# Fitting a minibinder to the response regulator partnered with EnvZ

How can a small helical protein cover a surface where oily side chains lie close to charged ones? Burying nonpolar groups is generally favorable, but taking water away from a charge is costly unless a partner replaces it. This site on the bacterial DNA-binding response regulator that works with EnvZ poses both problems.

Target sequence: MYPLAATLRGLISAPPTMTSMDMQQHCVLVVDDDPDLRKLIGEFLSAHGYQVDVAGNAAEMRKSVAQRRPDLIVLDVMMPGEDGLSAARALASERGSPAVIMLRALGNDTDRIIGLEVGADDCLAKPCNPRELLARVRALLRRRQAGRE

Starting binder sequence: SEAERIERLFDKAFILFMLLRELIKQRASEETLRAVLDKILATADKNPDDPRLRRLHRIGRRGFRQGLEQAAARRAAQ

Folding the sequences together gives this model.
């Protein structure tokens, strides 16, 4: 899993005219217990073309998913209450589950390994370059759309 | 271009703010937190009229203050 998912998707340059399929605006759910970081990430992704919902804990996350199913979740593994790993595991057991990127704590390789073992599609250490986050979001969404076709 | 320069400043300040928040959770020293804060402020001050950089300047200062308050609360509880 260490190879970038973006490698699989970076080769796609869709012909603009004959495949005139408009890309649907994807919904991303940002889950982080830090309200400033949650808002910062959410506004960044919204500025790059996503519909963004936010949640501050696992309960809000589950409610948000029930109200509007996201295509992808950016999930902080260290949020209080039900931890991000438990939440990701529960979502991964559902049919049609969203893609999941886990944001792991600084210097915590154990969370990266565990995140992959419980079925997260990618893990990214904090602090992260916002361009890297965006690239990973785009790559996962393209892969899942292509896998459905 | 000027827009590309502003985007690079935003990206840098974004990364530094995430780092500040993580270091606070890891109970880094005041010296370390101040060094990161100073980098946030210096980055944002290169374009003080951009609303996103003004916001990062503001939340950087607030985050640093919160980190110091948490450290003081831990010492008082000893």
């Amino acid at each position: 899993m260490y190879p970038l998912a973006a490698t699989l998707r970076g080769l796609i340059s869709a012909p603009p005219t004959m495949t005139s399929m408009d890309m649907q605006q994807h919904c991303v759910l940002v889950v982080d217990d830090d309200p400033d970081l949650r808002k910062l990430i959410g506004e960044f992704l919204s500025a790059h073309g996503y519909q963004v919902d936010v949640a501050g804990n696992a309960a809000e996350m589950r409610k948000s998913v029930a109200q509007r199913r996201p295509d992808l979740i950016v999930l902080d593994v260290m949020m209080p209450g039900e931890d991000g790993l438990s939440a990701a595991r529960a979502l991964a057991s559902e049919r049609g589950s969203p893609a999941v990127i886990m944001l792991r704590a600084l210097g915590n390789d154990t969370d990266r390994i565990i995140g992959l073992e419980v079925g997260a599609d990618d893990c990214l250490a904090k602090p992260c370059n916002p361009r890297e986050l965006l690239a990973r979001v785009r790559a996962l969404l393209r892969r899942r759309q292509a896998g459905r076709e | 271009s000027e827009a590309e320069r502003i985007e690079r400043l935003f990206d840098k300040a974004f990364i530094l703010f995430m780092l500040l928040r993580e270091l606070i959770k890891q109970r880094a020293s005041e010296e370390t937190l101040r060094a990161v804060l100073d980098k946030i402020l210096a980055t944002a001050d290169k374009n003080p009229d951009d609303p996103r950089l003004r916001r990062l300047h503001r939340i950087g200062r607030r985050g640093f203050r919160q980190g110091l308050e948490q450290a003081a609360a831990r010492r008082a509880a000893q």

All structures and outcomes here are computed predictions, and none has been checked by experiment. Every change is in the binder, and each variant is made from and compared with the running best, initially the starting design.

## Glutamate 7 to arginine, isoleucine 15 to asparagine, glutamate 22 to tyrosine, leucine 56 to lysine

Glu7 and Glu22 form salt bridges with target Arg131 and Lys126, respectively. Ile15 rests on target Pro127, Asn129 and Pro130, and Leu56 on target Leu40. What happens when all are replaced?

The variant is predicted to weaken binding greatly, and no reliable pose emerges. Placing a positive charge near an arginine and polar groups on nonpolar surfaces could each contribute.

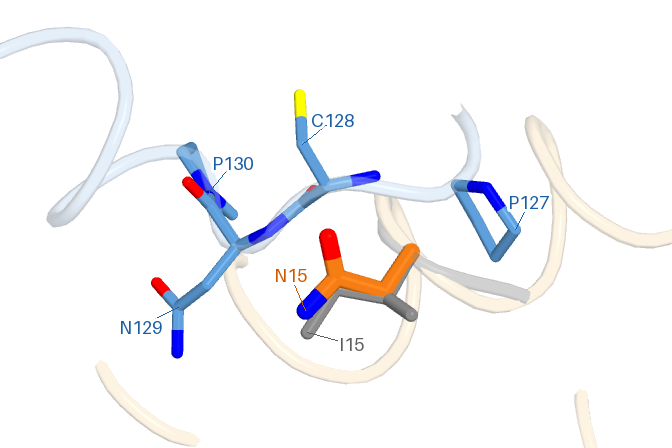
Isoleucine 15 to asparagine, overlaid on the earlier pose near target Pro127 and Pro130, with the old side chain gray, the new one orange and target residues blue. These views use one predicted model apiece and draw its polar contacts as dashes; the text follows the consensus of the predictions, so the two can differ.

## Leucine 56 to alanine

Leu56, on the binder's third helix, touches target Leu40. How does a methyl group fare in its place?

Affinity is expected to fall. The binder cannot be placed with confidence, but alanine is probably too short to cover the target leucine.

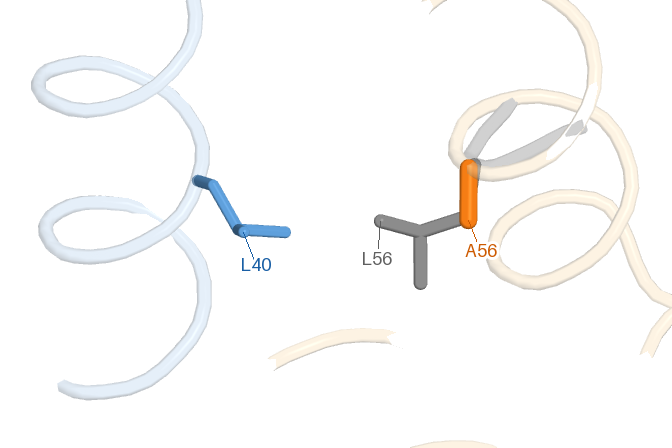
Leucine 56 to alanine, overlaid on the earlier pose beside target Leu40.

## Phenylalanine 17 to tyrosine

Phe17, on the first helix, lies against target Asp36, Leu37 and Leu40. What does adding a hydroxyl do?

It is predicted to strengthen binding greatly, and this variant becomes the running best. Tyr17 leaves target Leu40, stays against Asp36 and Leu37, and hydrogen-bonds to Asp34, while binder Arg62 settles against target Asp36. A polar group probably suits this acidic edge better than a bare ring.

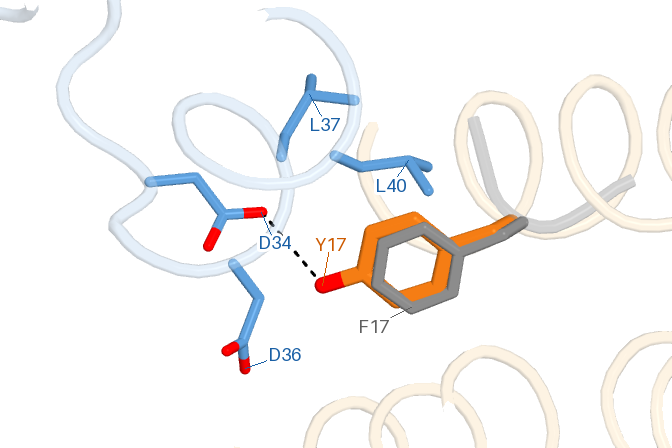
Phenylalanine 17 to tyrosine among target Asp34, Asp36, Leu37 and Leu40.

## Phenylalanine 14 to tyrosine

Phe14, a helical turn away, sits among target Leu40, Ile41, Phe44 and Pro130. What does the same hydroxyl do here?

A large reduction in affinity is expected. The pose shifts, and Tyr14 keeps only target Leu40 and Pro130. This nonpolar patch likely offers the hydroxyl little to replace the water it gives up.

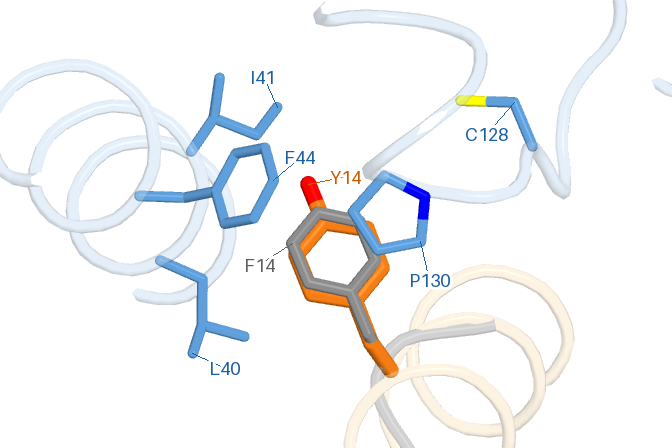
Phenylalanine 14 to tyrosine among target Leu40, Ile41, Phe44 and Pro130.

## Methionine 18 to tryptophan, lysine 25 to tyrosine

Met18 touches target Leu37 and the loop from Lys126 to Cys128, while Lys25 pairs with target Asp33 and Asp76. How do aromatic replacements compare?

Together they are predicted to weaken binding sharply. Trp18 additionally reaches target Ile41 and Leu103, but Tyr25 finds no lasting contact and binder Tyr17 loses its hydrogen bond. The lost polar interactions may outweigh the added packing.

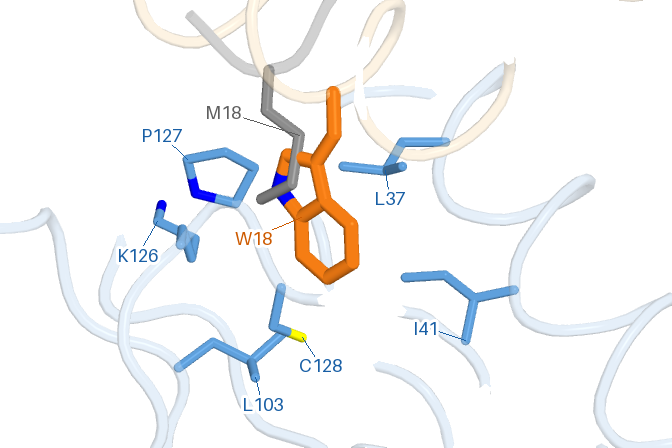
Methionine 18 to tryptophan near target Leu37, Ile41, Leu103 and Pro127.

## Phenylalanine 14 to tryptophan, isoleucine 15 to threonine, arginine 21 to glutamine, leucine 56 to methionine

Phe14 occupies the nonpolar patch, Ile15 lies along target Pro127, Asn129 and Pro130, Arg21 pairs with target Asp34, and Leu56 meets target Leu40. What is the combined effect?

The set is expected to reduce affinity substantially. Trp14 adds a hydrogen bond to the backbone of target Cys128, and Met56 still meets Leu40. However, Thr15 retains only Pro127, Gln21 touches Asp34 without a salt bridge, and binder Phe10 leaves target Phe44. No single change can be blamed.

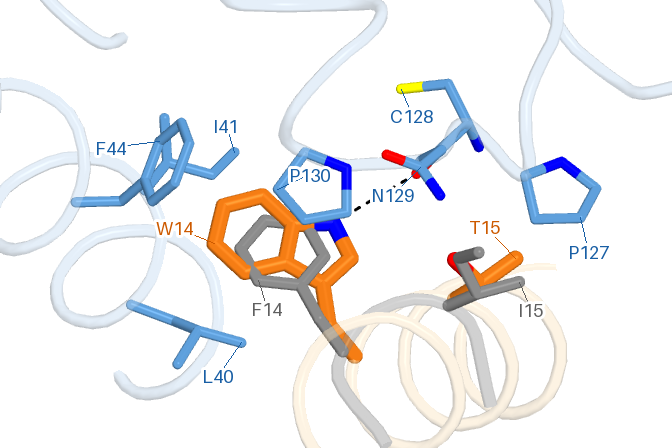
Phenylalanine 14 to tryptophan and isoleucine 15 to threonine near target Phe44, Pro127 and Cys128.

## Methionine 18 to glutamine

Met18 spans target Leu37, Lys126, Pro127 and Cys128. How does a polar side chain of similar length fare?

Binding is predicted to weaken. Gln18 hydrogen-bonds to the target Cys128 backbone but packs only against Pro127, which binder Leu19 no longer touches. The new bond apparently does not repay the lost nonpolar contact.

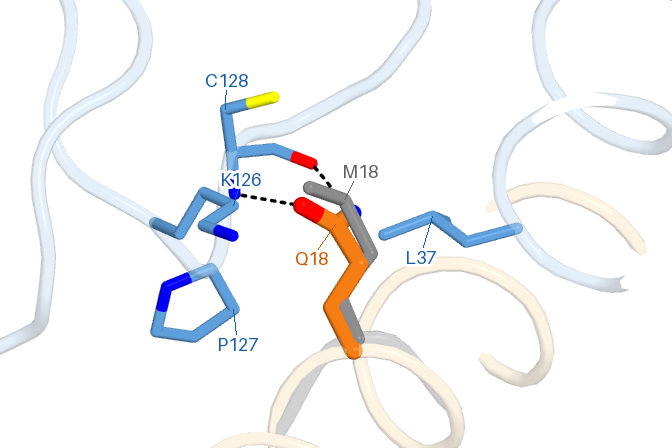
Methionine 18 to glutamine beside target Leu37, Lys126, Pro127 and Cys128.

## Glutamate 22 to glutamine

Glu22 lies against target Lys126 in a salt bridge. What follows from removing its charge?

Predicted affinity stays about the same, and the change is not kept. Gln22 touches target Ala105 instead. The salt bridge seems to add little, perhaps because water serves those charges nearly as well.

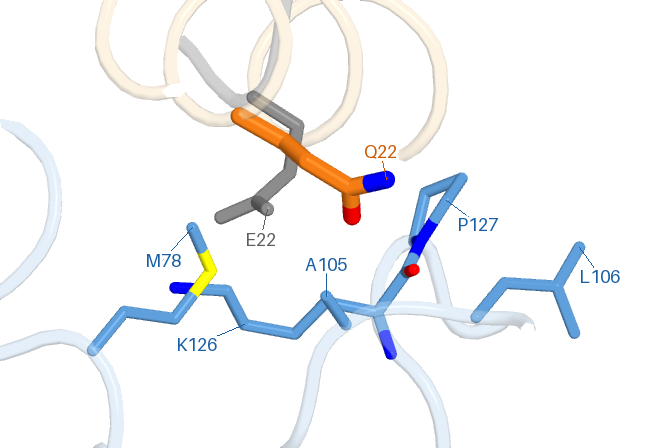
Glutamate 22 to glutamine near target Met78, Ala105 and Lys126.

## Phenylalanine 14 to valine

The Phe14 ring contacts target Leu40, Ile41, Phe44 and Pro130. What happens with a smaller nonpolar group?

Valine is predicted to weaken binding greatly. It reaches only target Pro130, and binder Met18 trades target Lys126 for Ile41. Nonpolar character alone appears insufficient without the bulk to span the patch.

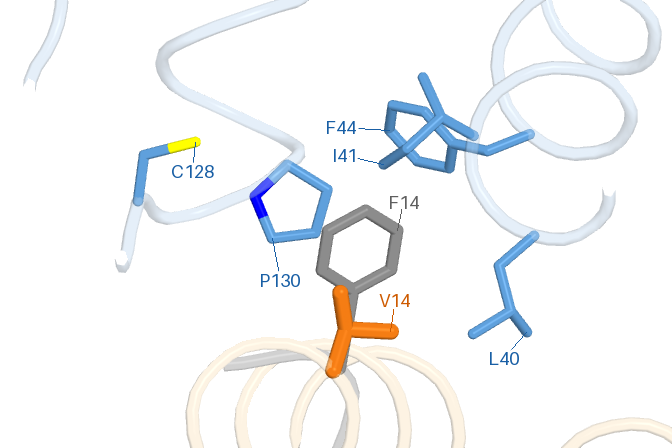
Phenylalanine 14 to valine among target Leu40, Ile41, Phe44 and Pro130.

## Leucine 56 to valine, arginine 62 to valine

On the third helix, Leu56 covers target Leu40, and Arg62 forms a salt bridge with target Asp36. How do valines compare?

They are expected to reduce affinity markedly. Val56 only grazes Leu40, and Val62 has no stable partner. Both are probably too short to anchor this helix, though their separate costs are unknown.

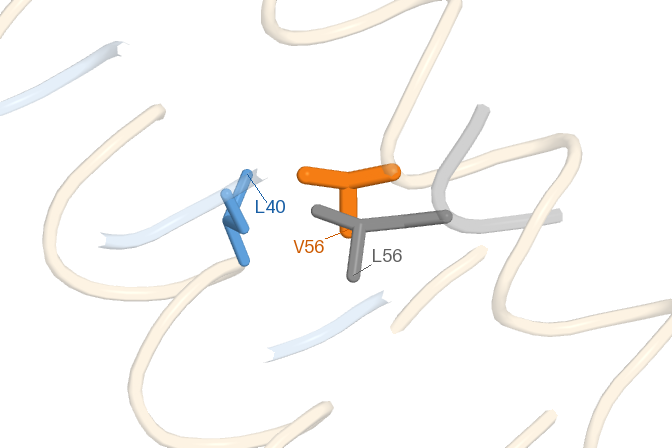
Leucine 56 to valine beside target Leu40.

## Phenylalanine 14 to valine, glutamine 26 to tyrosine

Phe14 spans the nonpolar patch, whereas Gln26 just brushes target Leu106. What if one shrinks while the other grows?

Much weaker binding is predicted, with no dependable pose. Val14 was very costly alone, so it is the likely cause, and Tyr26 evidently does not make up for it.

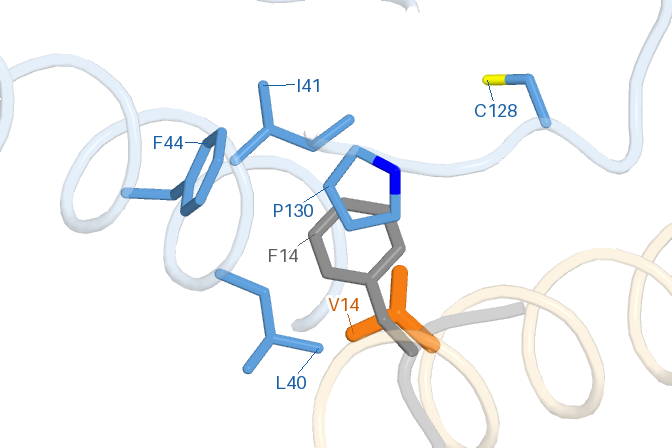
Phenylalanine 14 to valine near target Leu40, Phe44 and Pro130.

## Phenylalanine 14 to leucine, tyrosine 17 to arginine

Phe14 lies between target Phe44 and Pro130, and Tyr17 hydrogen-bonds to target Asp34 while touching Asp36 and Leu37. What comes of replacing both rings?

The pair is expected to reduce affinity severely, and the pose is uncertain. Arginine might seem suited to the nearby acids, but leucine may cover the nonpolar patch poorly; their effects cannot be separated.

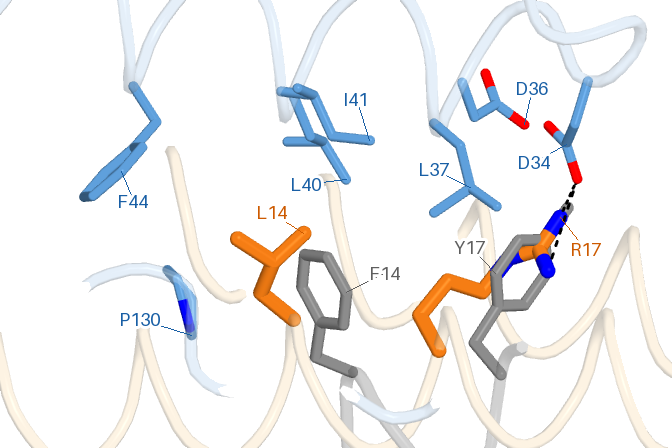
Phenylalanine 14 to leucine and tyrosine 17 to arginine near target Asp34, Leu40 and Phe44.

## Phenylalanine 14 to tryptophan, arginine 55 to phenylalanine

Phe14 fills the nonpolar patch, while Arg55 pairs with target Glu43 but sits near the like charge of target Lys39. How do these aromatic changes fare?

They are predicted to strengthen binding, and both pass into the running best. Trp14 keeps the patch contacts and hydrogen-bonds to the target Cys128 backbone, while Phe55 lies against target Lys39 and Leu40. The bond, the added packing and the relief of repulsion could each help.

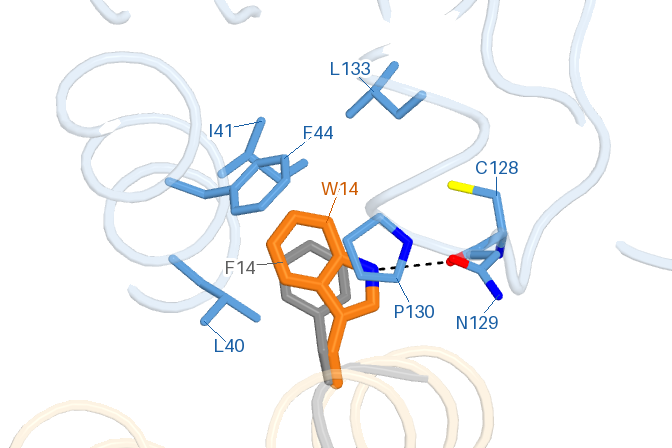
Phenylalanine 14 to tryptophan near target Leu40, Phe44, Cys128 and Pro130.

## Glutamate 7 to serine, aspartate 11 to tyrosine, tryptophan 14 to leucine, isoleucine 59 to arginine

Glu7 and Asp11 pair with target Arg131, Trp14 occupies the patch, and Ile59 touches target Asp36. What does this set do?

A steep drop in affinity is expected, and no trustworthy pose results. Removing the acidic partners of Arg131 along with the central ring is a plausible explanation.

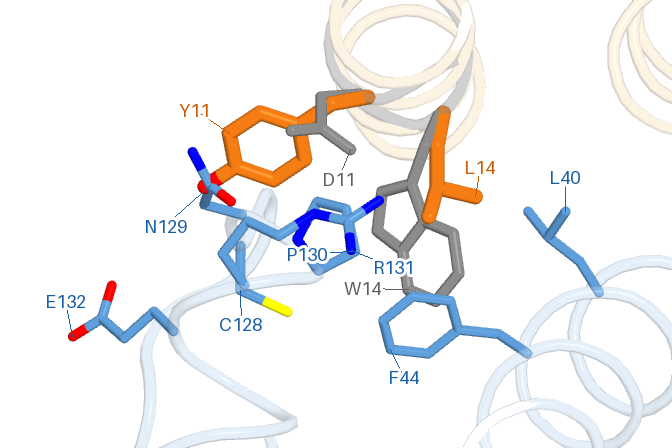
Aspartate 11 to tyrosine and tryptophan 14 to leucine, overlaid on the earlier pose near target Phe44, Pro130 and Arg131.

## Arginine 21 to glutamine, glutamate 22 to valine, phenylalanine 55 to glutamine, histidine 57 to lysine

Arg21 pairs with target Asp34 and Glu22 with target Lys126. Phe55 covers target Lys39 and Leu40, and His57 has no lasting target contact. Where does the balance fall?

Binding is predicted to be essentially unchanged, so the running best stands. Gln21 scarcely reaches Asp34, but Val22 meets target Met78 and Lys126, and Gln55 hydrogen-bonds to target Glu43. Lys57 stays unengaged. Gains and losses may cancel.

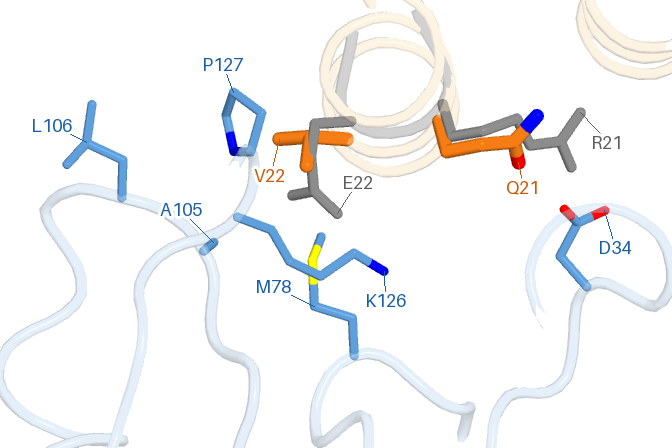
Glutamate 22 to valine and arginine 21 to glutamine near target Asp34, Met78 and Lys126.

## Isoleucine 15 to threonine

Ile15 now rests on target Pro127 and Asn129. What does a smaller, more polar side chain do by itself?

Little difference in affinity is expected, and isoleucine stays. Thr15 touches only Pro127, suggesting that the contact with Asn129 matters little.

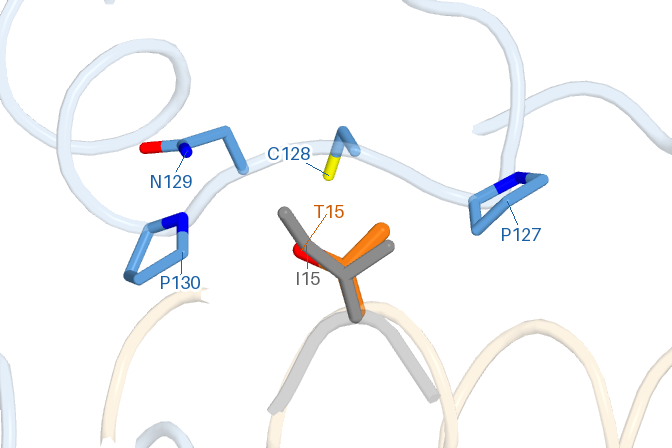
Isoleucine 15 to threonine beside target Pro127, Asn129 and Pro130.

## Tyrosine 17 to asparagine

Tyr17 hydrogen-bonds to target Asp34 and touches target Leu37. How does a short amide compare?

Predicted binding holds about level, and tyrosine is retained. Asn17 makes no persistent contact, but binder Arg21 gains a salt bridge with target Asp36 and contact with Leu37. That rearrangement may compensate, and polarity at position 17 may matter more than one particular bond.

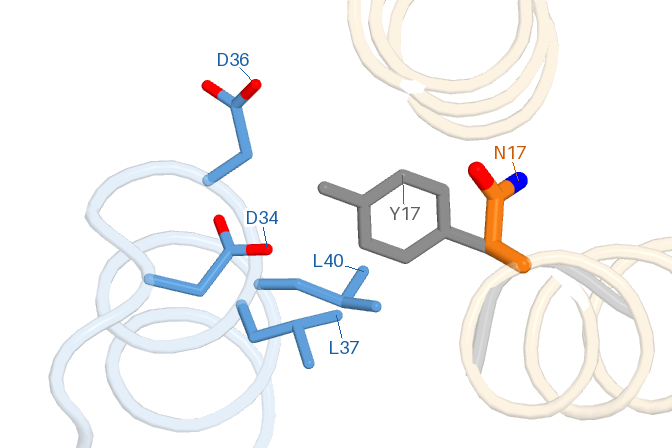
Tyrosine 17 to asparagine near target Asp34, Asp36 and Leu37.

## Glutamate 7 to serine, phenylalanine 10 to valine, tryptophan 14 to tyrosine, leucine 19 to proline

Along the first helix, Glu7 pairs with target Arg131, Phe10 and Trp14 both cover target Leu40 and Phe44, and Leu19 touches target Pro127. What results from changing them together?

This variant is predicted to weaken binding greatly, and its placement is unresolved. Tyrosine at position 14 has already been costly, valine offers less surface, and proline may distort the helix.

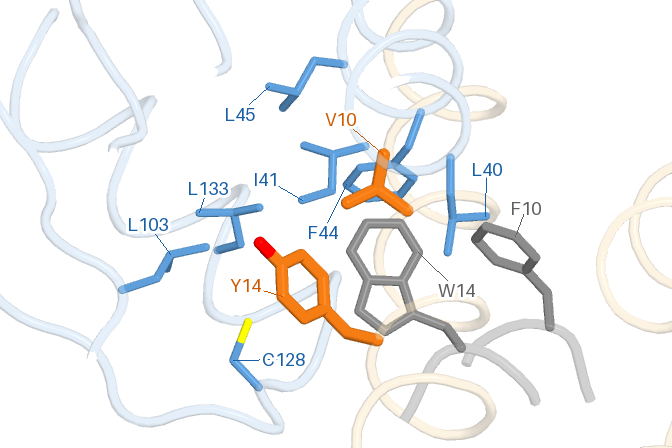
Tryptophan 14 to tyrosine and phenylalanine 10 to valine, overlaid on the earlier pose near target Leu40, Ile41 and Phe44.

## Tryptophan 14 to phenylalanine, glutamate 22 to valine, lysine 39 to glutamate, asparagine 47 to alanine

Trp14 covers the patch and bonds to target Cys128, and Glu22 pairs with target Lys126. Binder Lys39, on the second helix, and Asn47, in a loop, have no regular target contact. What is the net effect?

The combination is expected to enhance affinity and becomes the running best. Phe14 keeps the patch contacts without the hydrogen bond, and Val22 touches target Met78 and Lys126. Binder Lys25 now lies against Met78 and hydrogen-bonds to its backbone. A closer fit there may explain the gain, though no change is isolated and contacts reveal no role for Glu39 or Ala47.

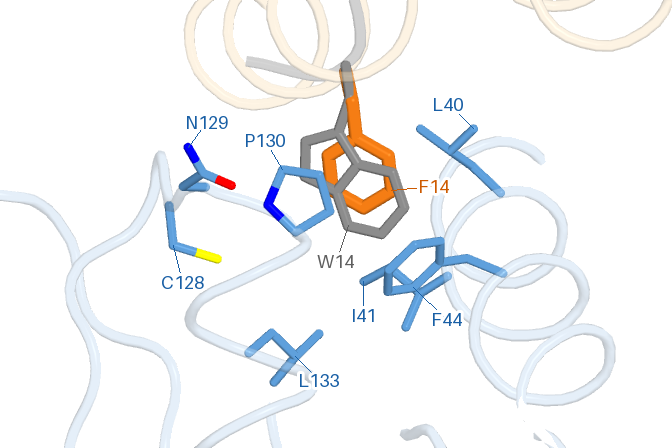
Tryptophan 14 to phenylalanine near target Leu40, Phe44, Cys128 and Pro130.

## What this target wants from a binder

The best design overall has this sequence: SEAERIERLFDKAFILYMLLRVLIKQRASEETLRAVLDEILATADKAPDDPRLRFLHRIGRRGFRQGLEQAAARRAAQ

It differs from the start at Tyr17, Val22, Glu39, Ala47 and Phe55, which together are predicted to strengthen binding greatly.

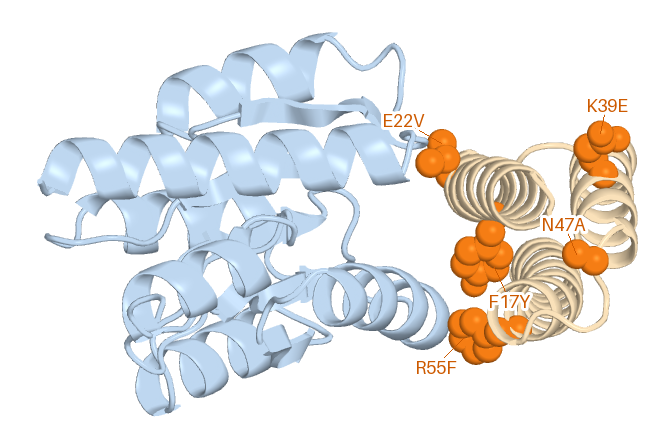
The whole final complex, with the target pale blue, the binder pale orange and side chains that differ from the start shown as orange spheres.

The predictions favor a first helix with phenylalanine or tryptophan at position 14, spanning target Leu40, Ile41, Phe44 and Pro130. Around it, they favor methionine at 18 against the target loop and leucine at 56 on target Leu40, which binder Phe10 and Phe55 also cover. At the acidic edge, position 17 does best with a polar side chain such as tyrosine or asparagine.

The favored designs also keep charged partners around the rim: binder Glu7 and Asp11 for target Arg131, Lys25 for target Asp33 and Asp76, and Arg62 for target Asp36, although none is tested alone. Positions 15 and 22 are more forgiving.

The predictions argue against tyrosine or a small side chain at 14, glutamine at 18, and shortening at 56. They also caution against judging a change by an added hydrogen bond or contact without asking what it displaces.